Mutations in an antibody Fv designed against a Brevibacterium PTS sugar transporter

Target, a PTS sugar transporter from Brevibacterium (possibly a single domain): MDKAEQIVAGLGGADNIEDIEACITRLRVEITDGSQVDEAALKAAGAFGVVSQGEIVQVVVGPEADILVDDIKDLLP

Starting Fv, with heavy (HC) and light (LC) chains each numbered sequentially: VH: EVQLVQSGAEVKKPGASVKVSCKASGYTFTSHDIYWVRQAPGQGLEWIGEISPKMRVPNFNEKFKSRATLTVDTSTSTAYLELSSLRSEDTAVYYCARLSRSDYWGQGTLVTVSS VL: DIQMTQSPSSLSASVGDRVTITCKASQNIYDFVAWFQQKPGKAPKGLIYSANILFSGVPSRFSGSGSGTDFTLTISSLQPEDFATYYCQQLLEYPLTFGQGTKVEIK

The predicted pose of the binder on its target:
């Protein structure tokens, strides 16, 4: 699995992602069901950190955040 | 062209509140976060917090969390910083910014807190 | 909180000089550092992000290097318009802390 696919899986799959945006080094993701978010899987996919605040999850990924957002959007319905 | 235009200078007494506006133009407002930074006279930069206009969930420097409110109005493409229970040490220039591969900054809003 | 410590706090240099400013993080921040330039009375301006990538429109005389905890901003040939204060900022963890700043004066 490539990095974008691994991140989508760690976020609970494409159906669990309502929206996603990039900010310099992090992904900001609106999640349907926070219990499906697997922080360990996200870190294994290369995330440097994961911060949850309700149904918003921030995944710190580094300088390719905007490219990753585009790749992730291609995996969403 | 991308622009961030902030509200004018404010003079406040201790204990009051201030609300600084930051009107964005030249891009899709909901596509980027708005950062807030301040700078006391003769001092360095201090990060206050950020808000996603799309998700409306702010993240704050803990120092400000009890006194600061970050909001957006997507119909006017405007972000707001409100700071309550003002003290003399809150005297600073307050900046909004949109940071990505290109950065854009507001012109700054001087807030002076004095008796 | 991650502390960012810049050195020197100020320096004087001549037009054409190579200037080096350093920034140390209190813990590993990988390459999650940005550098900003601020001239008196103006908003900051981004120079470098991700340790070594230029913001759009920044002259190539500016460069960044480093990873982990030690980072460097270099101006290869100082110009009169480079008189300013320079700040590093870590972008890994909230709060997104700045260094204390380095004032560069042109002789």

All structures and binding effects described here were predicted computationally and are not experimental results.

1. The first candidate, HC R101K, came out behind the starting design in the prediction. Lysine kept the positive charge but gave up arginine's broader hydrogen-bonding group. Neither design could be placed reliably on the target, so contacts offered no explanation. The starting design remained the current lead.

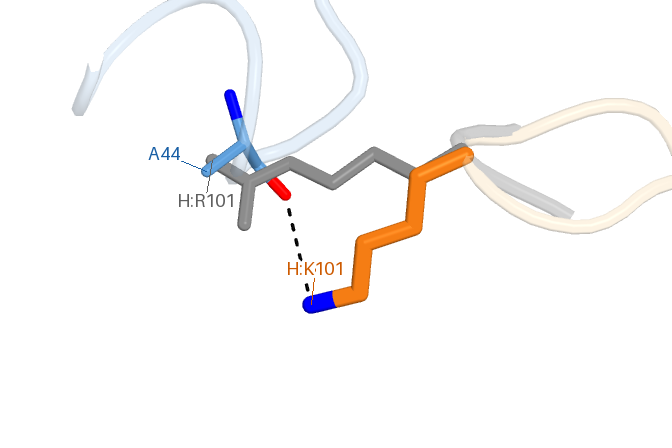
HC R101K near target Ala44, with the earlier binder superimposed on the new pose (old side chain gray, new side chain orange, target residues blue). Dashes in these pictures mark polar contacts in a single prediction; some don't hold up in repeat predictions, and the text doesn't count them.

2. LC L92F left the prediction essentially unchanged and was not kept. The binding position was uncertain with either an aliphatic or an aromatic side chain at this CDR-L3 site.

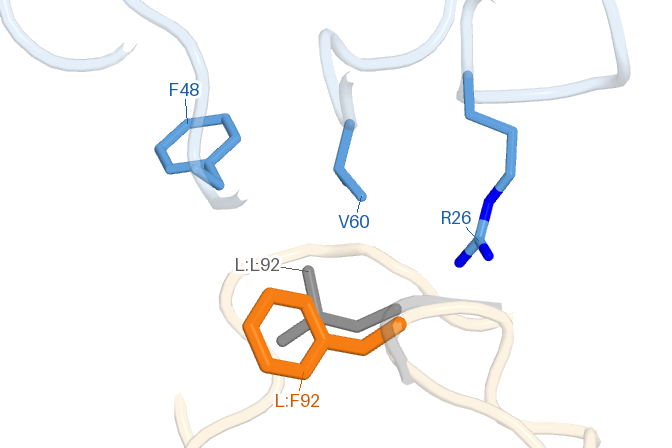
LC L92F with target Arg26, Phe48 and Val60.

3. With HC K54R, HC V57H and LC Y30F together, the modelled interaction got stronger, and a well-defined complex emerged. In CDR-H2, HC Arg54 formed a salt bridge with target Asp19, although it lay near the like-charged target Lys73. HC His57 hydrogen-bonded to target Gln53 and rested against target Ile56, while LC Phe30 in CDR-L1 met target Phe48. Charge pairing and hydrophobic packing may both have helped, but no mutation could be credited individually. This candidate became the current lead.

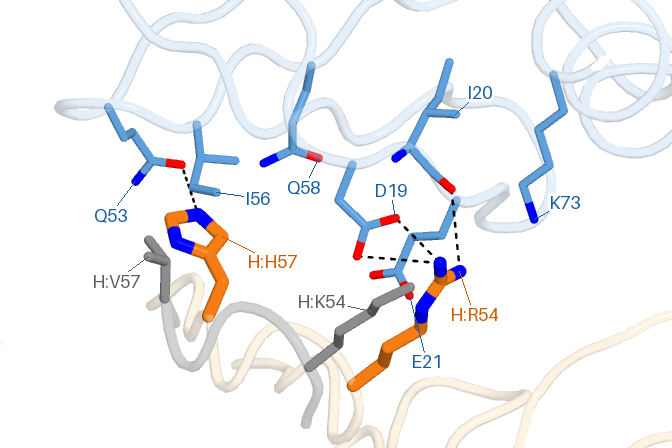
HC K54R and V57H with target Asp19, Ile20, Glu21, Gln53, Ile56, Gln58 and Lys73.

4. LC D31I was strongly favored by the calculation and was carried forward. The CDR-L1 aspartate had made no consistent contact, and isoleucine only grazed target Pro63. New packing appeared elsewhere: HC Met55 against target Ile56, LC Tyr49 against target Ile24, and LC Ile53 against target Pro63. Removing a charge beside a nonpolar target loop may have let the whole Fv settle more closely.

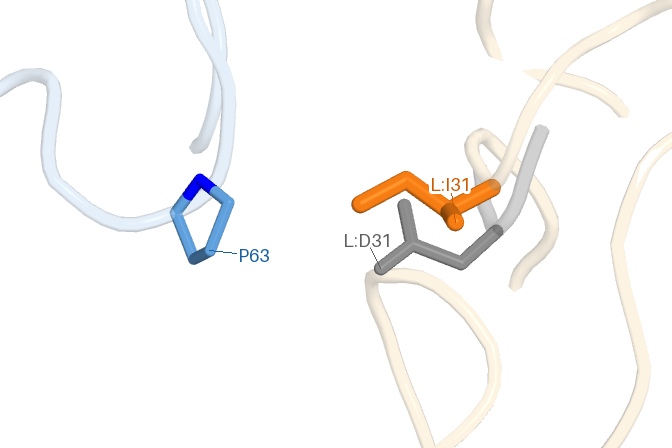
LC D31I beside target Pro63.

5. LC L96F came out ahead in the prediction and gave the next current lead. Leucine had not steadily engaged the target from CDR-L3, whereas phenylalanine lay against target Arg26. An aromatic ring suits arginine's flat, positively charged group, and this gain plausibly outweighed the lost packing of LC Tyr94 with target Arg26 and Gln58.

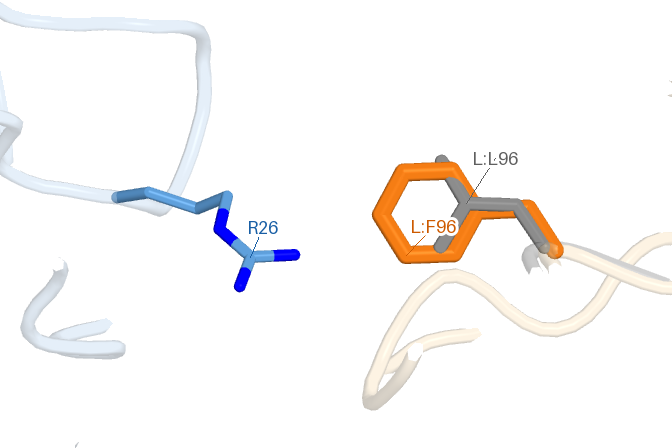
LC L96F beside target Arg26.

6. Combining HC L99N, LC S50R and LC L91R made the modelled interaction much weaker, and the candidate was dropped. Previously, HC Leu99 had brushed target Ile24, LC Ser50 had sat against target Pro63, and LC Leu91 had lacked a stable contact. Afterwards, no reliable binding position was found. Polar and bulky charged groups may have suited these nonpolar loop residues poorly, though their effects could not be separated.

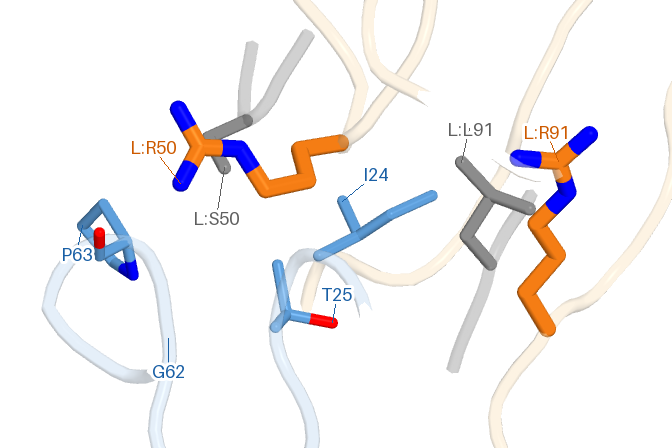
LC S50R and L91R with target Ile24, Thr25, Gly62 and Pro63.

7. LC I53V was expected to hurt binding, so the current lead stood. Both side chains reached target Pro63 from CDR-L2, but the hydrogen bond from HC Arg101 to that proline's backbone disappeared. These small differences did not establish a cause.

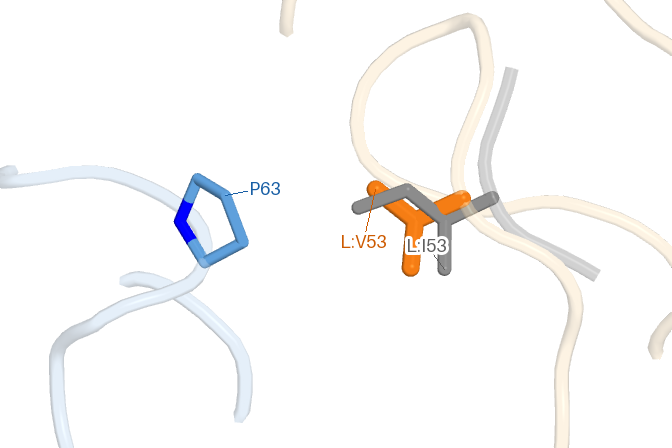
LC I53V beside target Pro63.

8. LC F32I finished about level in the prediction and was not adopted. The smaller CDR-L1 side chain held on to target Phe48 and Val60 but lost target Thr25 and Gly62, and the HC Arg101 hydrogen bond again disappeared. Added packing may have compensated, with LC Ile31, Tyr49 and Leu92 meeting target Phe48, Pro63 and Val60, respectively.

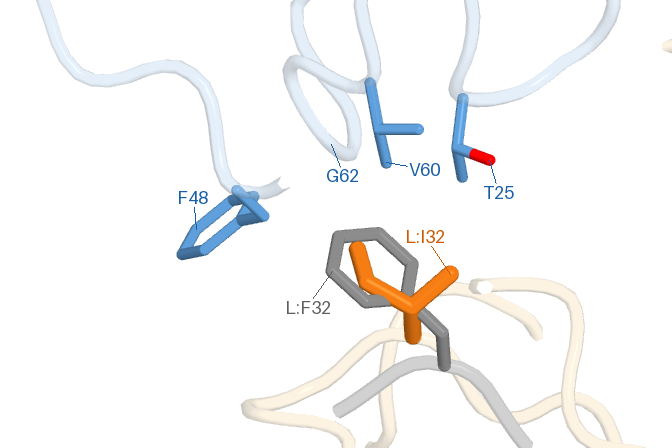
LC F32I with target Thr25, Phe48, Val60 and Gly62.

9. The calculation showed no clear preference for HC L99F, and leucine was retained. Phenylalanine turned a glancing CDR-H3 contact with target Ile24 into fuller packing, yet the extra contact brought no evident benefit.

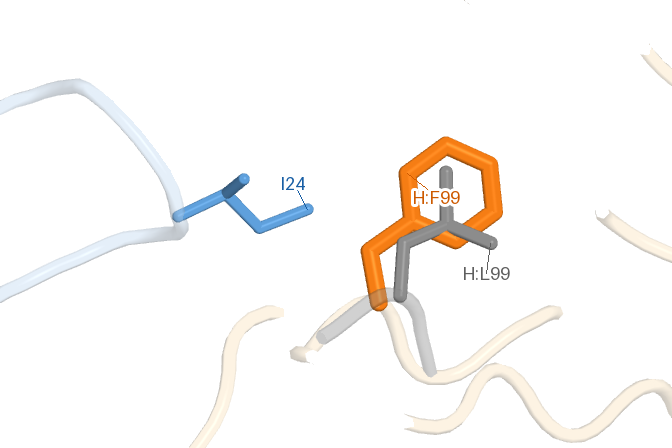
HC L99F beside target Ile24.

10. The candidate carrying HC S52Y, HC M55H and LC L92D fell far behind in the prediction and was discarded. HC Ser52 had hydrogen-bonded to target Glu21, HC Met55 had stretched across the target's strands, and LC Leu92 had lightly contacted target Phe48 and Val60. The mutated Fv could not be placed with confidence. Crowding by tyrosine, loss of the flexible methionine and a charge beside hydrophobic residues were all possible causes.

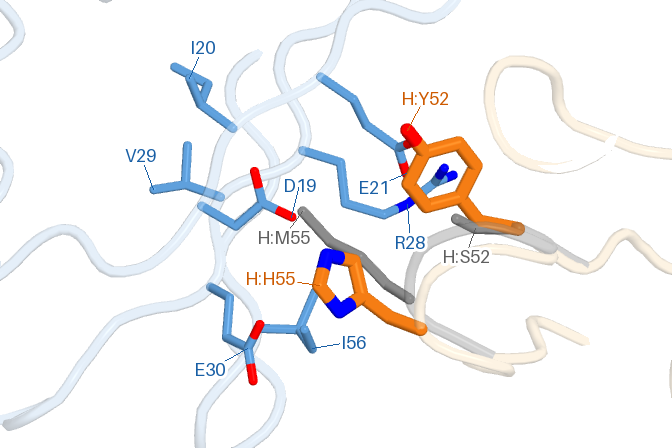
HC M55H and S52Y, superimposed on the earlier design's pose, with target Asp19, Ile20, Glu21, Arg28, Val29, Glu30 and Ile56.

11. HC S100G, LC F32W and LC S50K were together heavily disfavored by the calculation and were not kept. In the current lead, HC Ser100 skimmed target Ile24, LC Phe32 covered the patch around target Val60, and LC Ser50 adjoined target Pro63. The candidate had no dependable binding geometry. The larger LC side chains may have crowded this surface, or glycine may have loosened CDR-H3.

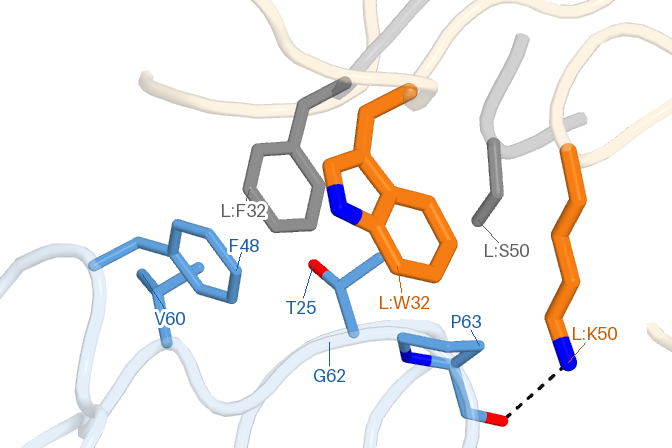
LC F32W and S50K with target Thr25, Phe48, Val60, Gly62 and Pro63.

12. HC M55F weakened the modelled interaction, so methionine stayed. Phenylalanine preserved contacts with target Asp19, Glu21, Arg28, Glu30 and Ile56 but missed target Ile20 and Val29. HC Arg101 also lost its hydrogen bond to target Pro63. A flexible, unbranched side chain probably followed the strand surface better than a rigid ring.

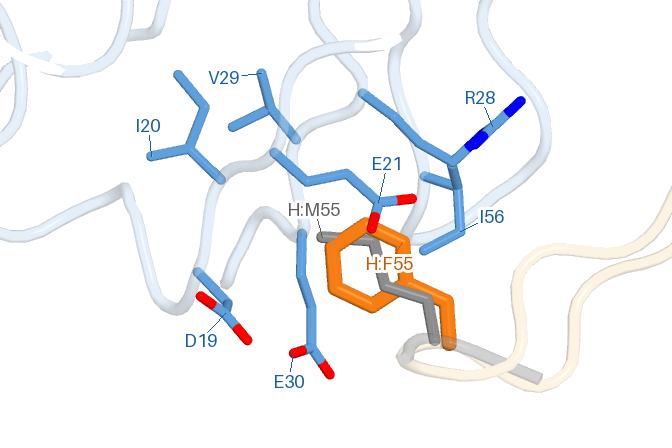
HC M55F with target Asp19, Ile20, Glu21, Arg28, Val29, Glu30 and Ile56.

13. HC D33R, HC M55D and LC F32H in combination were expected to hurt binding severely, leaving the current lead in place. HC Asp33 in CDR-H1 had contacted target Cys23 and formed a salt bridge with target Arg28, despite lying near target Glu21. No trustworthy complex emerged after mutation. HC Arg33 might have repelled target Arg28, HC Asp55 might have repelled the target's acidic strand residues, and LC His32 offered a more polar partner for a hydrophobic patch. None was tested alone.

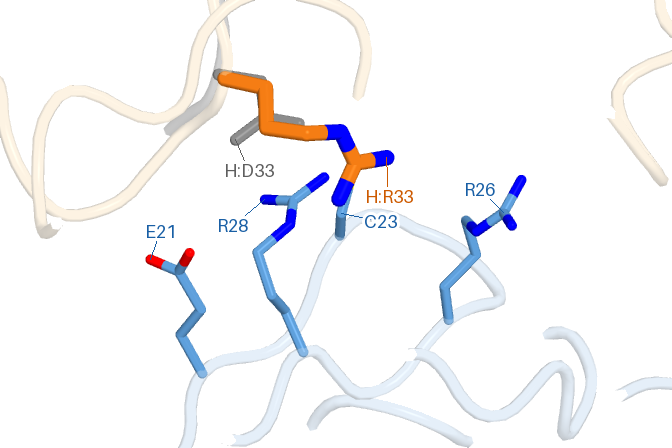
HC D33R, superimposed on the earlier design's pose, with target Glu21, Cys23, Arg26 and Arg28.

14. The calculation disfavored LC F96R, and phenylalanine was retained. Aromatic packing against target Arg26 gave way to a close approach of like charges. Repulsion and the lost ring likely outweighed the gains nearby, where HC Asn59 hydrogen-bonded to target Gln58 and both LC Tyr94 and the LC Leu92 backbone engaged target Arg26.

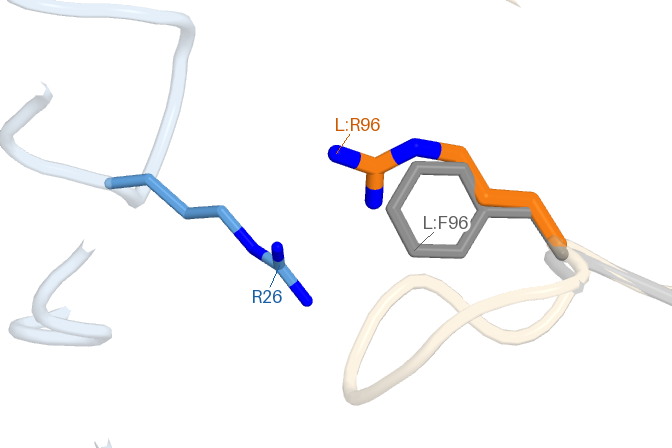
LC F96R beside target Arg26.

15. HC S31D, LC F32I and LC I53V jointly came out ahead in the prediction and were kept. HC position 31 made no consistent contact before or after. LC Ile32 still met target Phe48 and Val60, and LC Val53 still met target Pro63. LC Ile31, Tyr49 and Phe55 gained packing with target Phe48, Pro63 and Ile24, respectively. The HC Arg101 hydrogen bond was lost here too, so its loss alone was unlikely to explain earlier setbacks. Individually, LC F32I had been neutral and LC I53V unfavorable, while HC S31D was never tested alone. The contacts did not fully explain the combined gain.

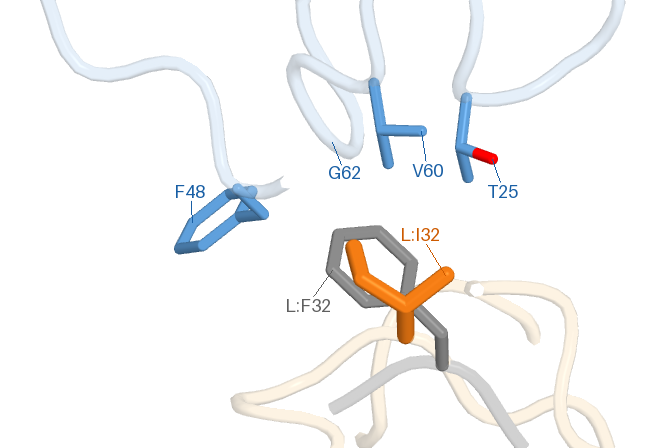
LC F32I with target Thr25, Phe48, Val60 and Gly62.

Candidate 15 was the best overall, far ahead of the starting design in the prediction. It carried HC S31D, K54R and V57H, with LC Y30F, D31I, F32I, I53V and L96F.

Final sequence: VH: EVQLVQSGAEVKKPGASVKVSCKASGYTFTDHDIYWVRQAPGQGLEWIGEISPRMRHPNFNEKFKSRATLTVDTSTSTAYLELSSLRSEDTAVYYCARLSRSDYWGQGTLVTVSS VL: DIQMTQSPSSLSASVGDRVTITCKASQNIFIIVAWFQQKPGKAPKGLIYSANVLFSGVPSRFSGSGSGTDFTLTISSLQPEDFATYYCQQLLEYPFTFGQGTKVEIK

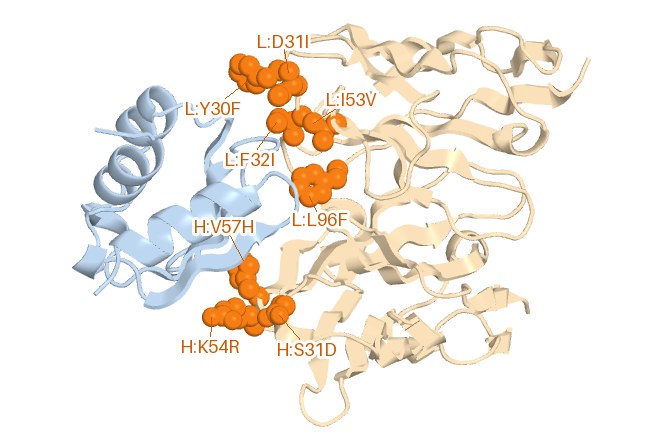
The final complex, with the target pale blue, the binder pale orange and side chains differing from the start shown as orange spheres.

The predictions favored a largely polar heavy-chain surface matched to the target's charges. HC Asp33 and Glu50 paired with target Arg28, HC Glu50 and Tyr35 engaged target Arg26, and HC Arg54 and Arg101 paired with target Asp19 and Asp66, respectively. HC Ser52 hydrogen-bonded to target Glu21, as HC His57 and Asn59 did to target Gln53, while the flexible HC Met55 spanned the strands.

On the light chain, they favored mostly hydrophobic side chains: LC positions 30 to 32 and 92 at the target Phe48 and Val60 patch, and LC positions 49, 53 and 55 around target Ile24 and Pro63, beside the small LC Ser50. Aromatic LC Tyr94 and Phe96 suited target Arg26. The predictions disfavored arginine at LC position 96 and phenylalanine at HC position 55. With less certainty, because those mutations came in groups, they also argued against long basic side chains at LC position 50, charge at LC positions 91 and 92, bulk at HC position 52 and charge reversal at HC position 33.